The target's only tryptophan lay in a helix at a site that also took in other helices, exposed strands and short loops. The target was a putative pre-16S rRNA nuclease from an Acidimicrobiales bacterium, possibly one domain of it, and the binder was a 116-residue nanobody. All structures and binding effects described here were computed, and none was measured.

Target sequence: MEPSEQRAGDRFAGRGLGIDLGAVRIGVALCDSNGTLATPYQTVSRSGNPNLDHQRLRALVEECDAAFVVIGVPYSLASGEIGPAAHSTLDEIEQIRRSFGEHVDVHLQDERLTSVTAEQRLTEMGIKGKRRKQLVDQIAAAVILQTWIDGETSGGSGHAHALGKG

Starting nanobody: QVQLVESGGGLVQPGGRLRLSCAASGFGRYLERYQWYRQSPGTERELVAAIKTFGSSIDYGDSVKGRFTISRDNAKTTVYLEMNSLKPEDTATYYCSATLLRKDYWGRGTQVTVSS

In silico complex, binder last:
């Protein structure tokens, strides 16, 4: 039994981004290397050219000096299988991985009910009207990133032992 | 959605070498990680090695460090395990595993037997 007290501090090699690949807009969220809280960061409007959209995302990775990104994948609740929407998203994620290069770790997060959670957070924050529409994509990205972070925090150390195994 | 097929197992003498392969089909190009596990009768499965499909993260079990090497070929959706300096203690069924969206997929396993 290892009673190790893990030092407060960096759980990750650097900052991380959460990404919600929406059809019209891409939401982006950010966390520090401590991995405590994911917060809304930016929205990227779809240009009609995926390569240009991915270049804009790469620019955000570089601006934040992010070591990793977490991208949401729409997963079917009905079957637990990967459906057409998830397949399309996974294809785009592969393109994004190539655009970012191998120095940026790319992780996938099941985003079932992410929009419902984002809407609930906006309600709890009292955000309404036009501002709500402006923030919903960024909060969805924050929910994606936070869910992944919380899933990586097994045992409180947040490192390779527990999570590196899958 | 993902099917994993191992090959390359067999009988080898102590000190020998073997190379295991595991080919992923279906959504194999989207996998996030590959793992090799092994299990001898009467024991629990143990991690042998793991490798992420993107980036450079590799993990090994303590008993195989320095003797085994995991590698991958993403274009072929295939993971490999190079096993050197094999010992009788390495005798086990070796299972390929891979992860997508926190779900693990498993192959049927391939037998490795190290005996004189």
């Amino acid at each position: 039994m290892e009673p190790s007290e893990q030092r407060a501090g960096d759980r990750f090699a650097g900052r991380g981004l959460g990404i919600d690949l929406g059809a019209v807009r891409i939401g982006v969220a950010l966390c520090d290397s401590n991995g405590t809280l994911a917060t809304p960061y930016q929205t990227v409007s779809r240009s009609g050219n995926p390569n240009l959209d991915h270049q804009r995302l790469r620019a955000l990775v570089e601006e934040c000096d992010a070591a990793f990104v977490v991208i949401g994948v729409p997963y079917s609740l009905a079957s637990g299988e990967i459906g057409p929407a998830a397949h399309s998203t996974l294809d785009e994620i592969e393109q994004i991985r190539r655009s970012f290069g191998e120095h940026v770790d790319v992780h996938l997060q099941d985003e079932r009910l992410t929009s419902v959670t984002a809407e609930q957070r906006l309600t709890e924050m009292g955000i309404k009207g036009k501002r709500r529409k402006q923030l919903v994509d960024q909060i969805a990205a924050a929910v994606i990133l936070q869910t992944w972070i919380d899933g990586e925090t097994s045992g409180g150390s947040g490192h390779a032992h527990a999570l590196g195994k899958g | 959605q993902v099917q994993l097929v191992e090959s390359g197992g067999g009988l080898v003498q102590p000190g020998g070498r073997l190379r295991l392969s595991c080919a992923a089909s279906g959504f194999g190009r989207y996998l996030e990680r590959y793992q090799w596990y092994r299990q001898s009768p009467g024991t629990e499965r143990e991690l042998v090695a793991a490798i992420k499909t993107f980036g450079s993260s590799i993990d090994y079990g303590d008993s195989v460090k320095g003797r085994f090497t995991i590698s991958r070929d993403n274009a072929k959706t295939t993971v490999y395990l190079e096993m050197n300096s094999l010992k009788p203690e390495d005798t086990a069924t070796y299972y390929c595993s891979a992860t997508l969206l926190r779900k693990d997929y498993w192959g049927r396993g391939t037998q490795v037997t190290v005996s004189s």

Residues were numbered sequentially along each chain, without an antibody numbering scheme. In the starting model, CDR1 lay against the target helix carrying Leu90 and Asp91 and reached the strand at Leu108. CDR2 met target Arg97, Gly101 and Glu102, while CDR3 spanned from target Val73 to that tryptophan, Trp148. Each candidate was a mutation of the current lead, initially the starting nanobody, and was compared with it.

The first candidate, p.Arg102Gly, was predicted to bind more weakly. In CDR3, the arginine had donated a hydrogen bond to the backbone of target Trp148, rested against Gly151 and formed a salt bridge with Glu152. Glycine offered neither the reach nor the charge for this, and the variant could not be placed with confidence. A long, positive side chain appeared to suit this acidic stretch of helix.

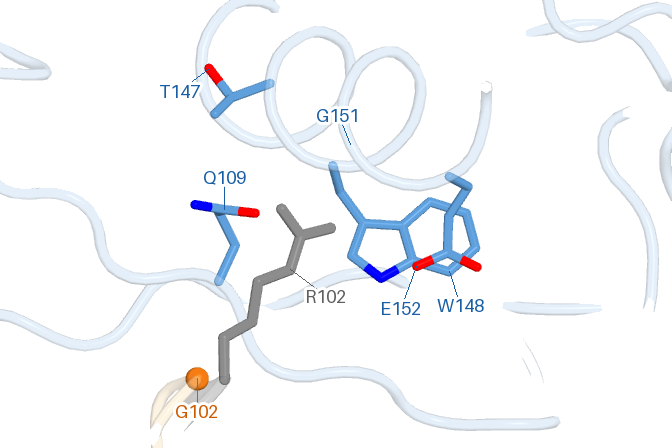
The p.Arg102Gly variant is overlaid on the earlier pose near target Trp148, Gly151 and Glu152, with the old side chain gray, the new residue orange and target residues blue. Here and below, any dashes link polar atoms that lie close in one sampled model; the discussion ignores those that don't recur across predictions.

In CDR1, p.Tyr30Leu was strongly disfavored by the calculation. The tyrosine had packed against target Leu90 and Asp91 and hydrogen-bonded to the latter. Leucine kept hydrophobic character but gave up the flat ring and the hydroxyl, and no reliable binding mode emerged. Hydrophobicity alone was apparently insufficient.

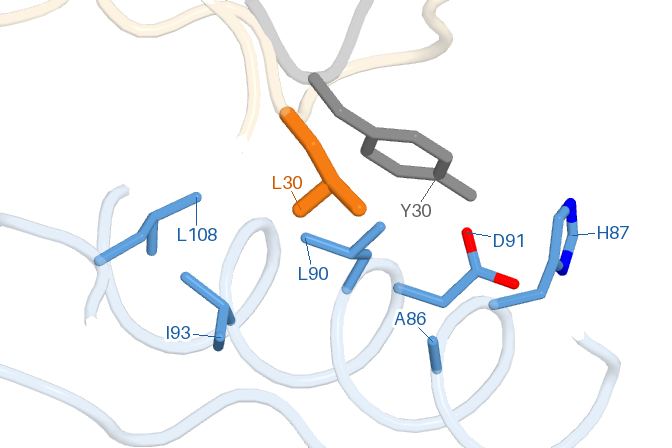
The p.Tyr30Leu variant is laid onto the earlier pose beside target His87, Leu90 and Asp91.

At the same position, p.Tyr30Thr was expected to reduce affinity greatly, and its placement was also uncertain. Threonine carried a hydroxyl, but on a side chain probably too short to reach target Asp91 or cover Leu90 as tyrosine had. The lead kept Tyr30.

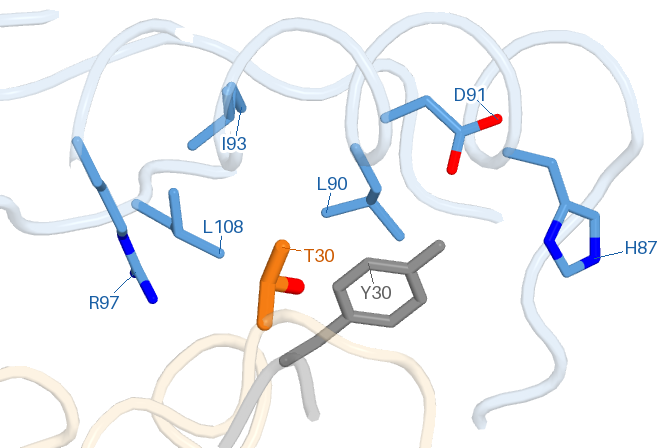
Binder p.Tyr30Thr is shown with target Leu90, Asp91 and Arg97.

The calculation disfavored p.Leu101Phe in CDR3. The leucine had nestled against target Val73, Leu108 and Gln109, a strand surface well suited to an aliphatic side chain. With phenylalanine the model found no dependable pose, which suggested that a larger, rigid ring fitted the space poorly.

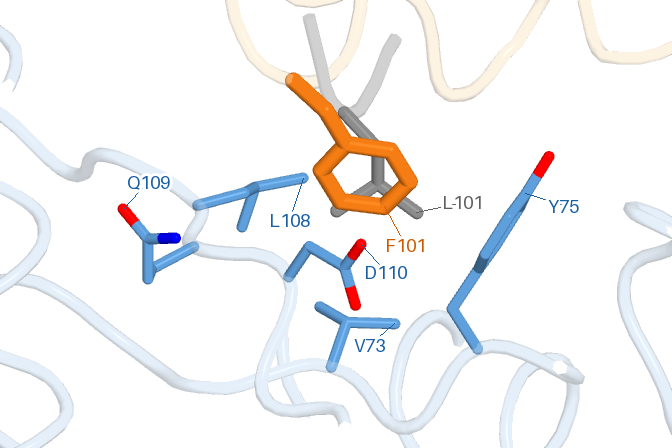
Binder p.Leu101Phe appears with target Val73, Leu108 and Gln109.

Predicted binding was essentially unchanged by p.Phe54Tyr in CDR2. Phenylalanine had lain against target Arg97, Gly101 and Glu102. Tyrosine stayed on Arg97 and hydrogen-bonded to Glu94, and binder Gly55 gained a backbone hydrogen bond with target Glu102, but the ring's packing on Gly101 and Glu102 was gone. Gains and losses seemed to cancel, and the mutation was not carried forward.

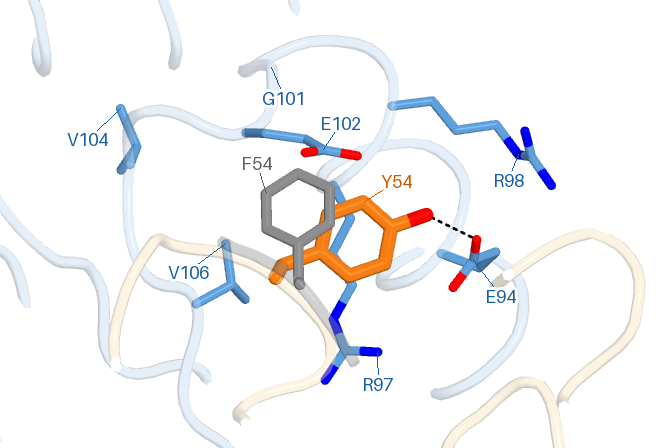
Binder p.Phe54Tyr is drawn among target Glu94, Arg97, Gly101 and Glu102.

A large loss of affinity was predicted for p.Arg29Pro. This CDR1 arginine had formed a salt bridge with target Asp91, and the proline variant had no trustworthy placement. Proline both removed the charge and restricted the loop backbone, so either effect could have been responsible.

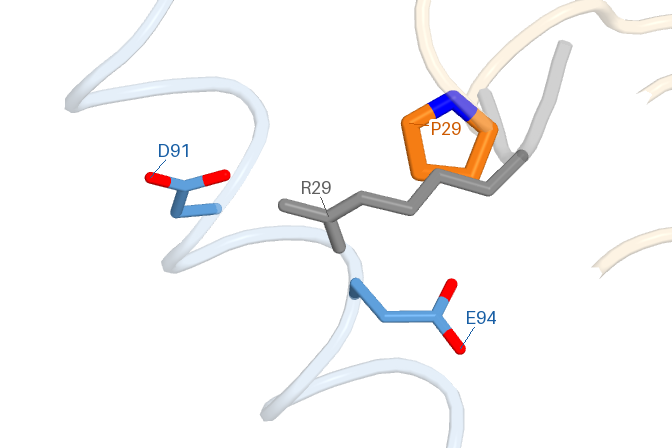
Binder p.Arg29Pro is shown with target Asp91 and Glu94.

With p.Ala50Gly, computed affinity stayed about the same. Neither residue made a steady target contact from this CDR2 position, so removing the methyl group presumably cost little at the interface. The starting nanobody remained the current lead.

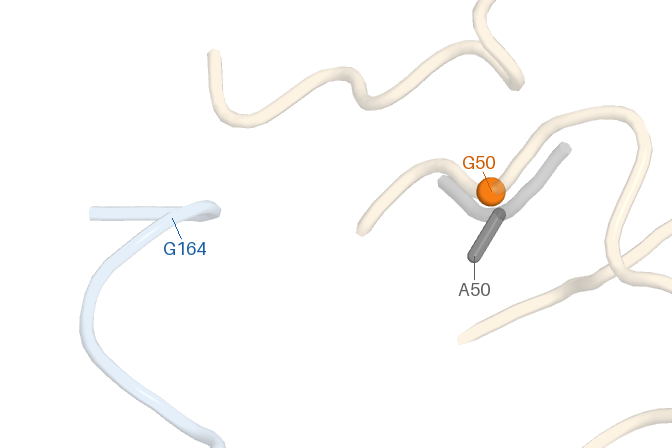
Binder p.Ala50Gly appears with target Gly164.

Also in CDR2, p.Lys52Met was predicted to bind more tightly. Lysine had only grazed target Asp105 and His107, whereas methionine packed against both. A flexible, uncharged chain could plausibly lie along this strand without the cost of partly burying a charge.

The pose also shifted. Binder Arg29 came to rest on target Glu94, and the backbones of binder Arg29 and Leu31 gained hydrogen bonds to target Arg97, while binder Phe54 left target Gly101 and Glu102. The benefit may therefore have come partly from reseating the loops. This candidate became the current lead.

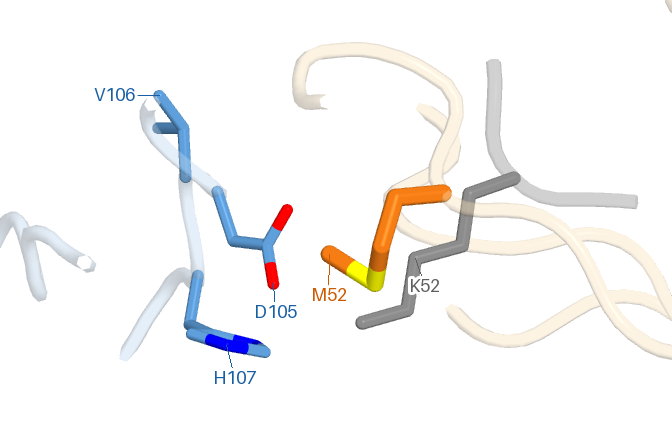
Binder p.Lys52Met is shown beside target Asp105, Val106 and His107.

On that background, p.Glu32Trp was expected to reduce affinity sharply. The CDR1 glutamate had packed on target His107 and Leu108 and hydrogen-bonded to the Leu108 backbone. Tryptophan left the complex without a well-defined arrangement. Its bulky ring probably could not replace a slender side chain accepting a hydrogen bond from a strand edge.

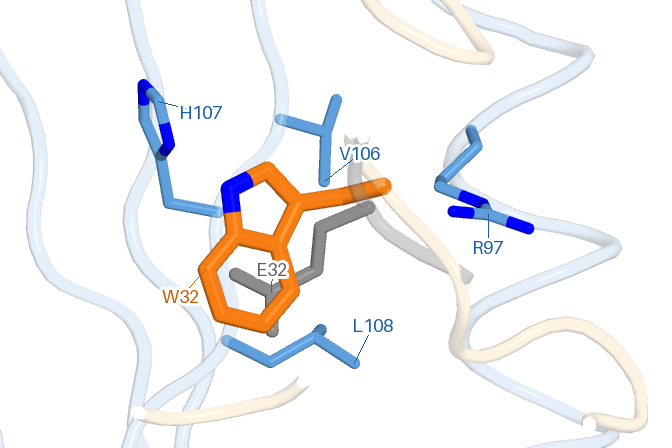
The p.Glu32Trp variant is overlaid on the earlier pose near target Val106, His107 and Leu108.

The calculation heavily disfavored p.Glu32Asp, which likewise yielded no convincing pose. Aspartate preserved the charge but was a methylene shorter, perhaps leaving its carboxylate out of reach of the target Leu108 backbone. Together, the two replacements implied that length and shape mattered here, and Glu32 stayed.

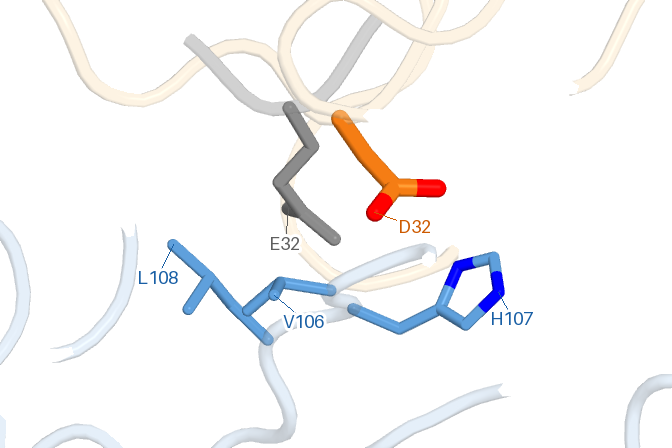
Binder p.Glu32Asp is drawn with target Val106, His107 and Leu108.

Weaker binding was predicted for p.Phe54Val. In the current lead, phenylalanine packed on target Arg97, Arg98 and Val106, and its backbone hydrogen-bonded to that of Val106. Valine retained the backbone bond and the packing on Arg97 and Val106 but lost Arg98, and binder Arg29 slipped off target Glu94. The smaller side chain seemed unable to span the arginines as a ring did.

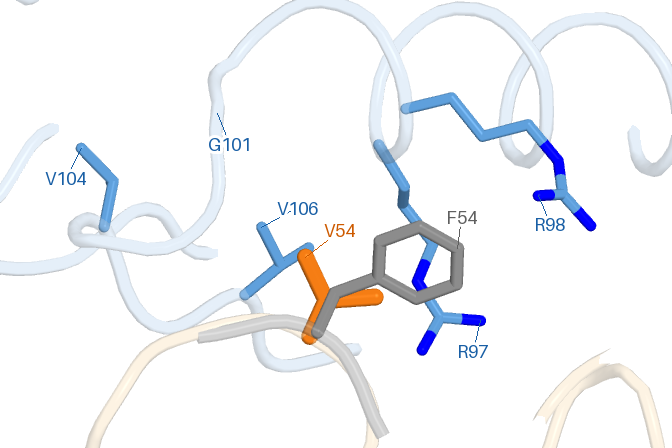
Binder p.Phe54Val appears with target Arg97, Arg98 and Val106.

In CDR1, p.Leu31Val was predicted to bind far more weakly. Leucine had engaged the target only through a backbone hydrogen bond to Arg97, which valine could in principle also make, yet the variant's placement was unreliable. The contacts did not explain this result. The leucine side chain may have supported the shape of the loop.

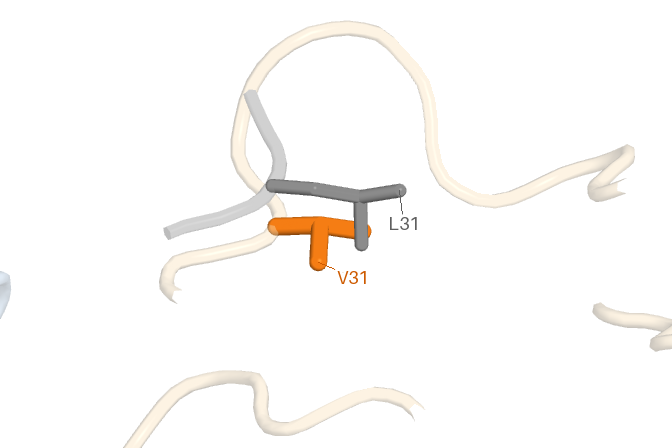
Binder p.Leu31Val is shown with no target residue near enough to be drawn.

The candidate p.Tyr30Pro was strongly disfavored by the calculation. Tyrosine had still been packing on target Leu90 and hydrogen-bonding to Asp91, and with proline no credible pose was found. Backbone restriction may have contributed, but the loss of the large aromatic ring was the explanation that also fitted leucine and threonine.

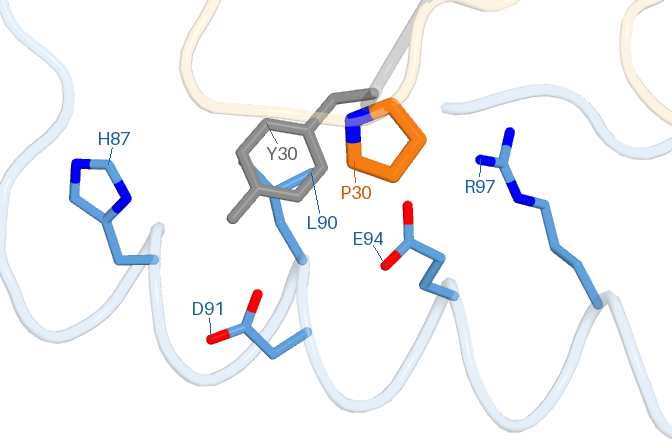
The p.Tyr30Pro variant is laid onto the earlier pose near target Leu90, Asp91 and Glu94.

Made on the lead carrying Met52, p.Phe54Tyr was expected to enhance affinity. Tyrosine preserved the packing on target Arg97, Arg98 and Val106 and the backbone bond to Val106, while adding packing and a hydrogen bond to Glu94. On the starting nanobody, the same mutation had traded one set of contacts for another. In the shifted pose, the hydroxyl apparently reached the acid at no such cost, so a neutral result had proved specific to its background. The candidate became the current lead.

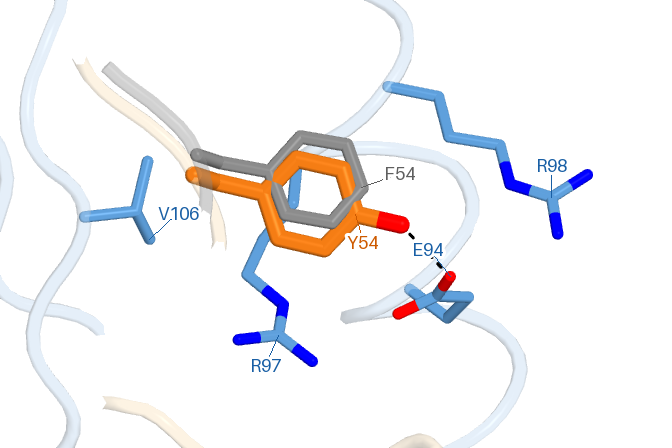
Binder p.Phe54Tyr is drawn among target Glu94, Arg97, Arg98 and Val106.

Nearby in CDR2, p.Ser56Pro was predicted to bind much more tightly. Serine had used its backbone to hydrogen-bond with target Glu102 and Asp105. Proline gave up those bonds and packed against target His103, Val104 and Asp105, while binder Gly55 gained a backbone hydrogen bond with target Gly101. The ring probably matched this surface and steadied the turn of CDR2.

CDR1 adjusted too: binder Phe27 exchanged target His87 for Gly80, and binder Tyr30 gained packing on target Leu77 while losing its hydrogen bond to Asp91. That loss hinted that the tyrosine's ring mattered more than its hydroxyl. The proline was carried forward in the current lead.

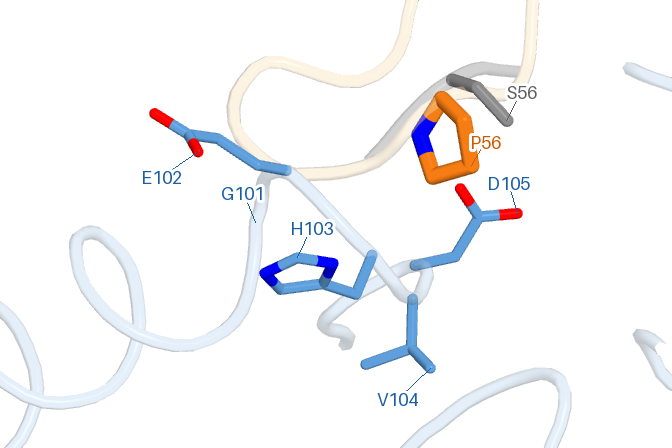
Binder p.Ser56Pro is shown against target His103, Val104 and Asp105.

The mutation p.Leu101Gly was expected to reduce affinity substantially. By then the leucine packed against target Val73, Leu77, Ala78, Leu108, Gln109 and Asp110, whereas glycine merely brushed Tyr75 and Leu77. Binder Phe27, Tyr30 and Gly55 lost their recently gained contacts, and a new salt bridge from binder Arg72 to target Glu102 evidently did not compensate. With phenylalanine also disfavored earlier, the pocket seemed to call for a medium-sized aliphatic side chain.

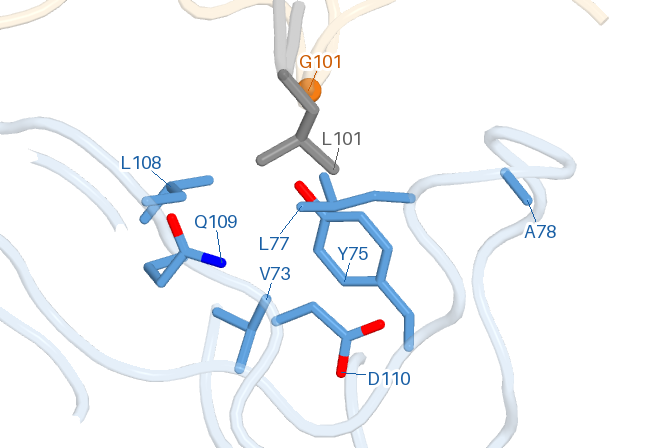
Binder p.Leu101Gly appears with target Val73, Tyr75, Leu77, Ala78 and Leu108.

The best design overall was p.Lys52Met/p.Phe54Tyr/p.Ser56Pro, with all its mutations in CDR2. It was predicted to bind far more tightly than the starting nanobody, and its interface was modelled with confidence.

Final nanobody: QVQLVESGGGLVQPGGRLRLSCAASGFGRYLERYQWYRQSPGTERELVAAIMTYGPSIDYGDSVKGRFTISRDNAKTTVYLEMNSLKPEDTATYYCSATLLRKDYWGRGTQVTVSS

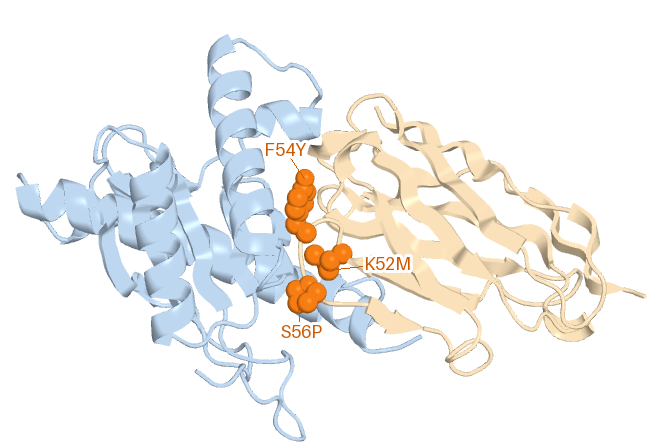
The whole final complex is shown with the target pale blue, the binder pale orange and the side chains that differ from the start as orange spheres.

For this target, the predictions favored retaining the anchors in CDR1 and CDR3. These were binder Arg29 paired with target Asp91, the ring of binder Tyr30 on target Leu77 and Leu90, and the full length of binder Glu32 reaching the target Leu108 backbone. They also included binder Leu101 filling the pocket around target Val73 and Leu108, and binder Arg102 meeting target Trp148 and Glu152. Binder Leu31 was preferred to valine despite contacting the target only through its backbone.

In CDR2, the predictions favored uncharged methionine at 52 against target Asp105 and His107, tyrosine at 54 spanning target Glu94, Arg97 and Arg98 once that methionine was present, and proline at 56 against target His103 to Asp105. Position 50 tolerated glycine early on, although its alanine packed on target Leu163 in the final model. The calculations argued against shortening the anchors, shrinking the ring at 54, placing bulky aromatics at 32 or 101, and introducing proline at 29 or 30.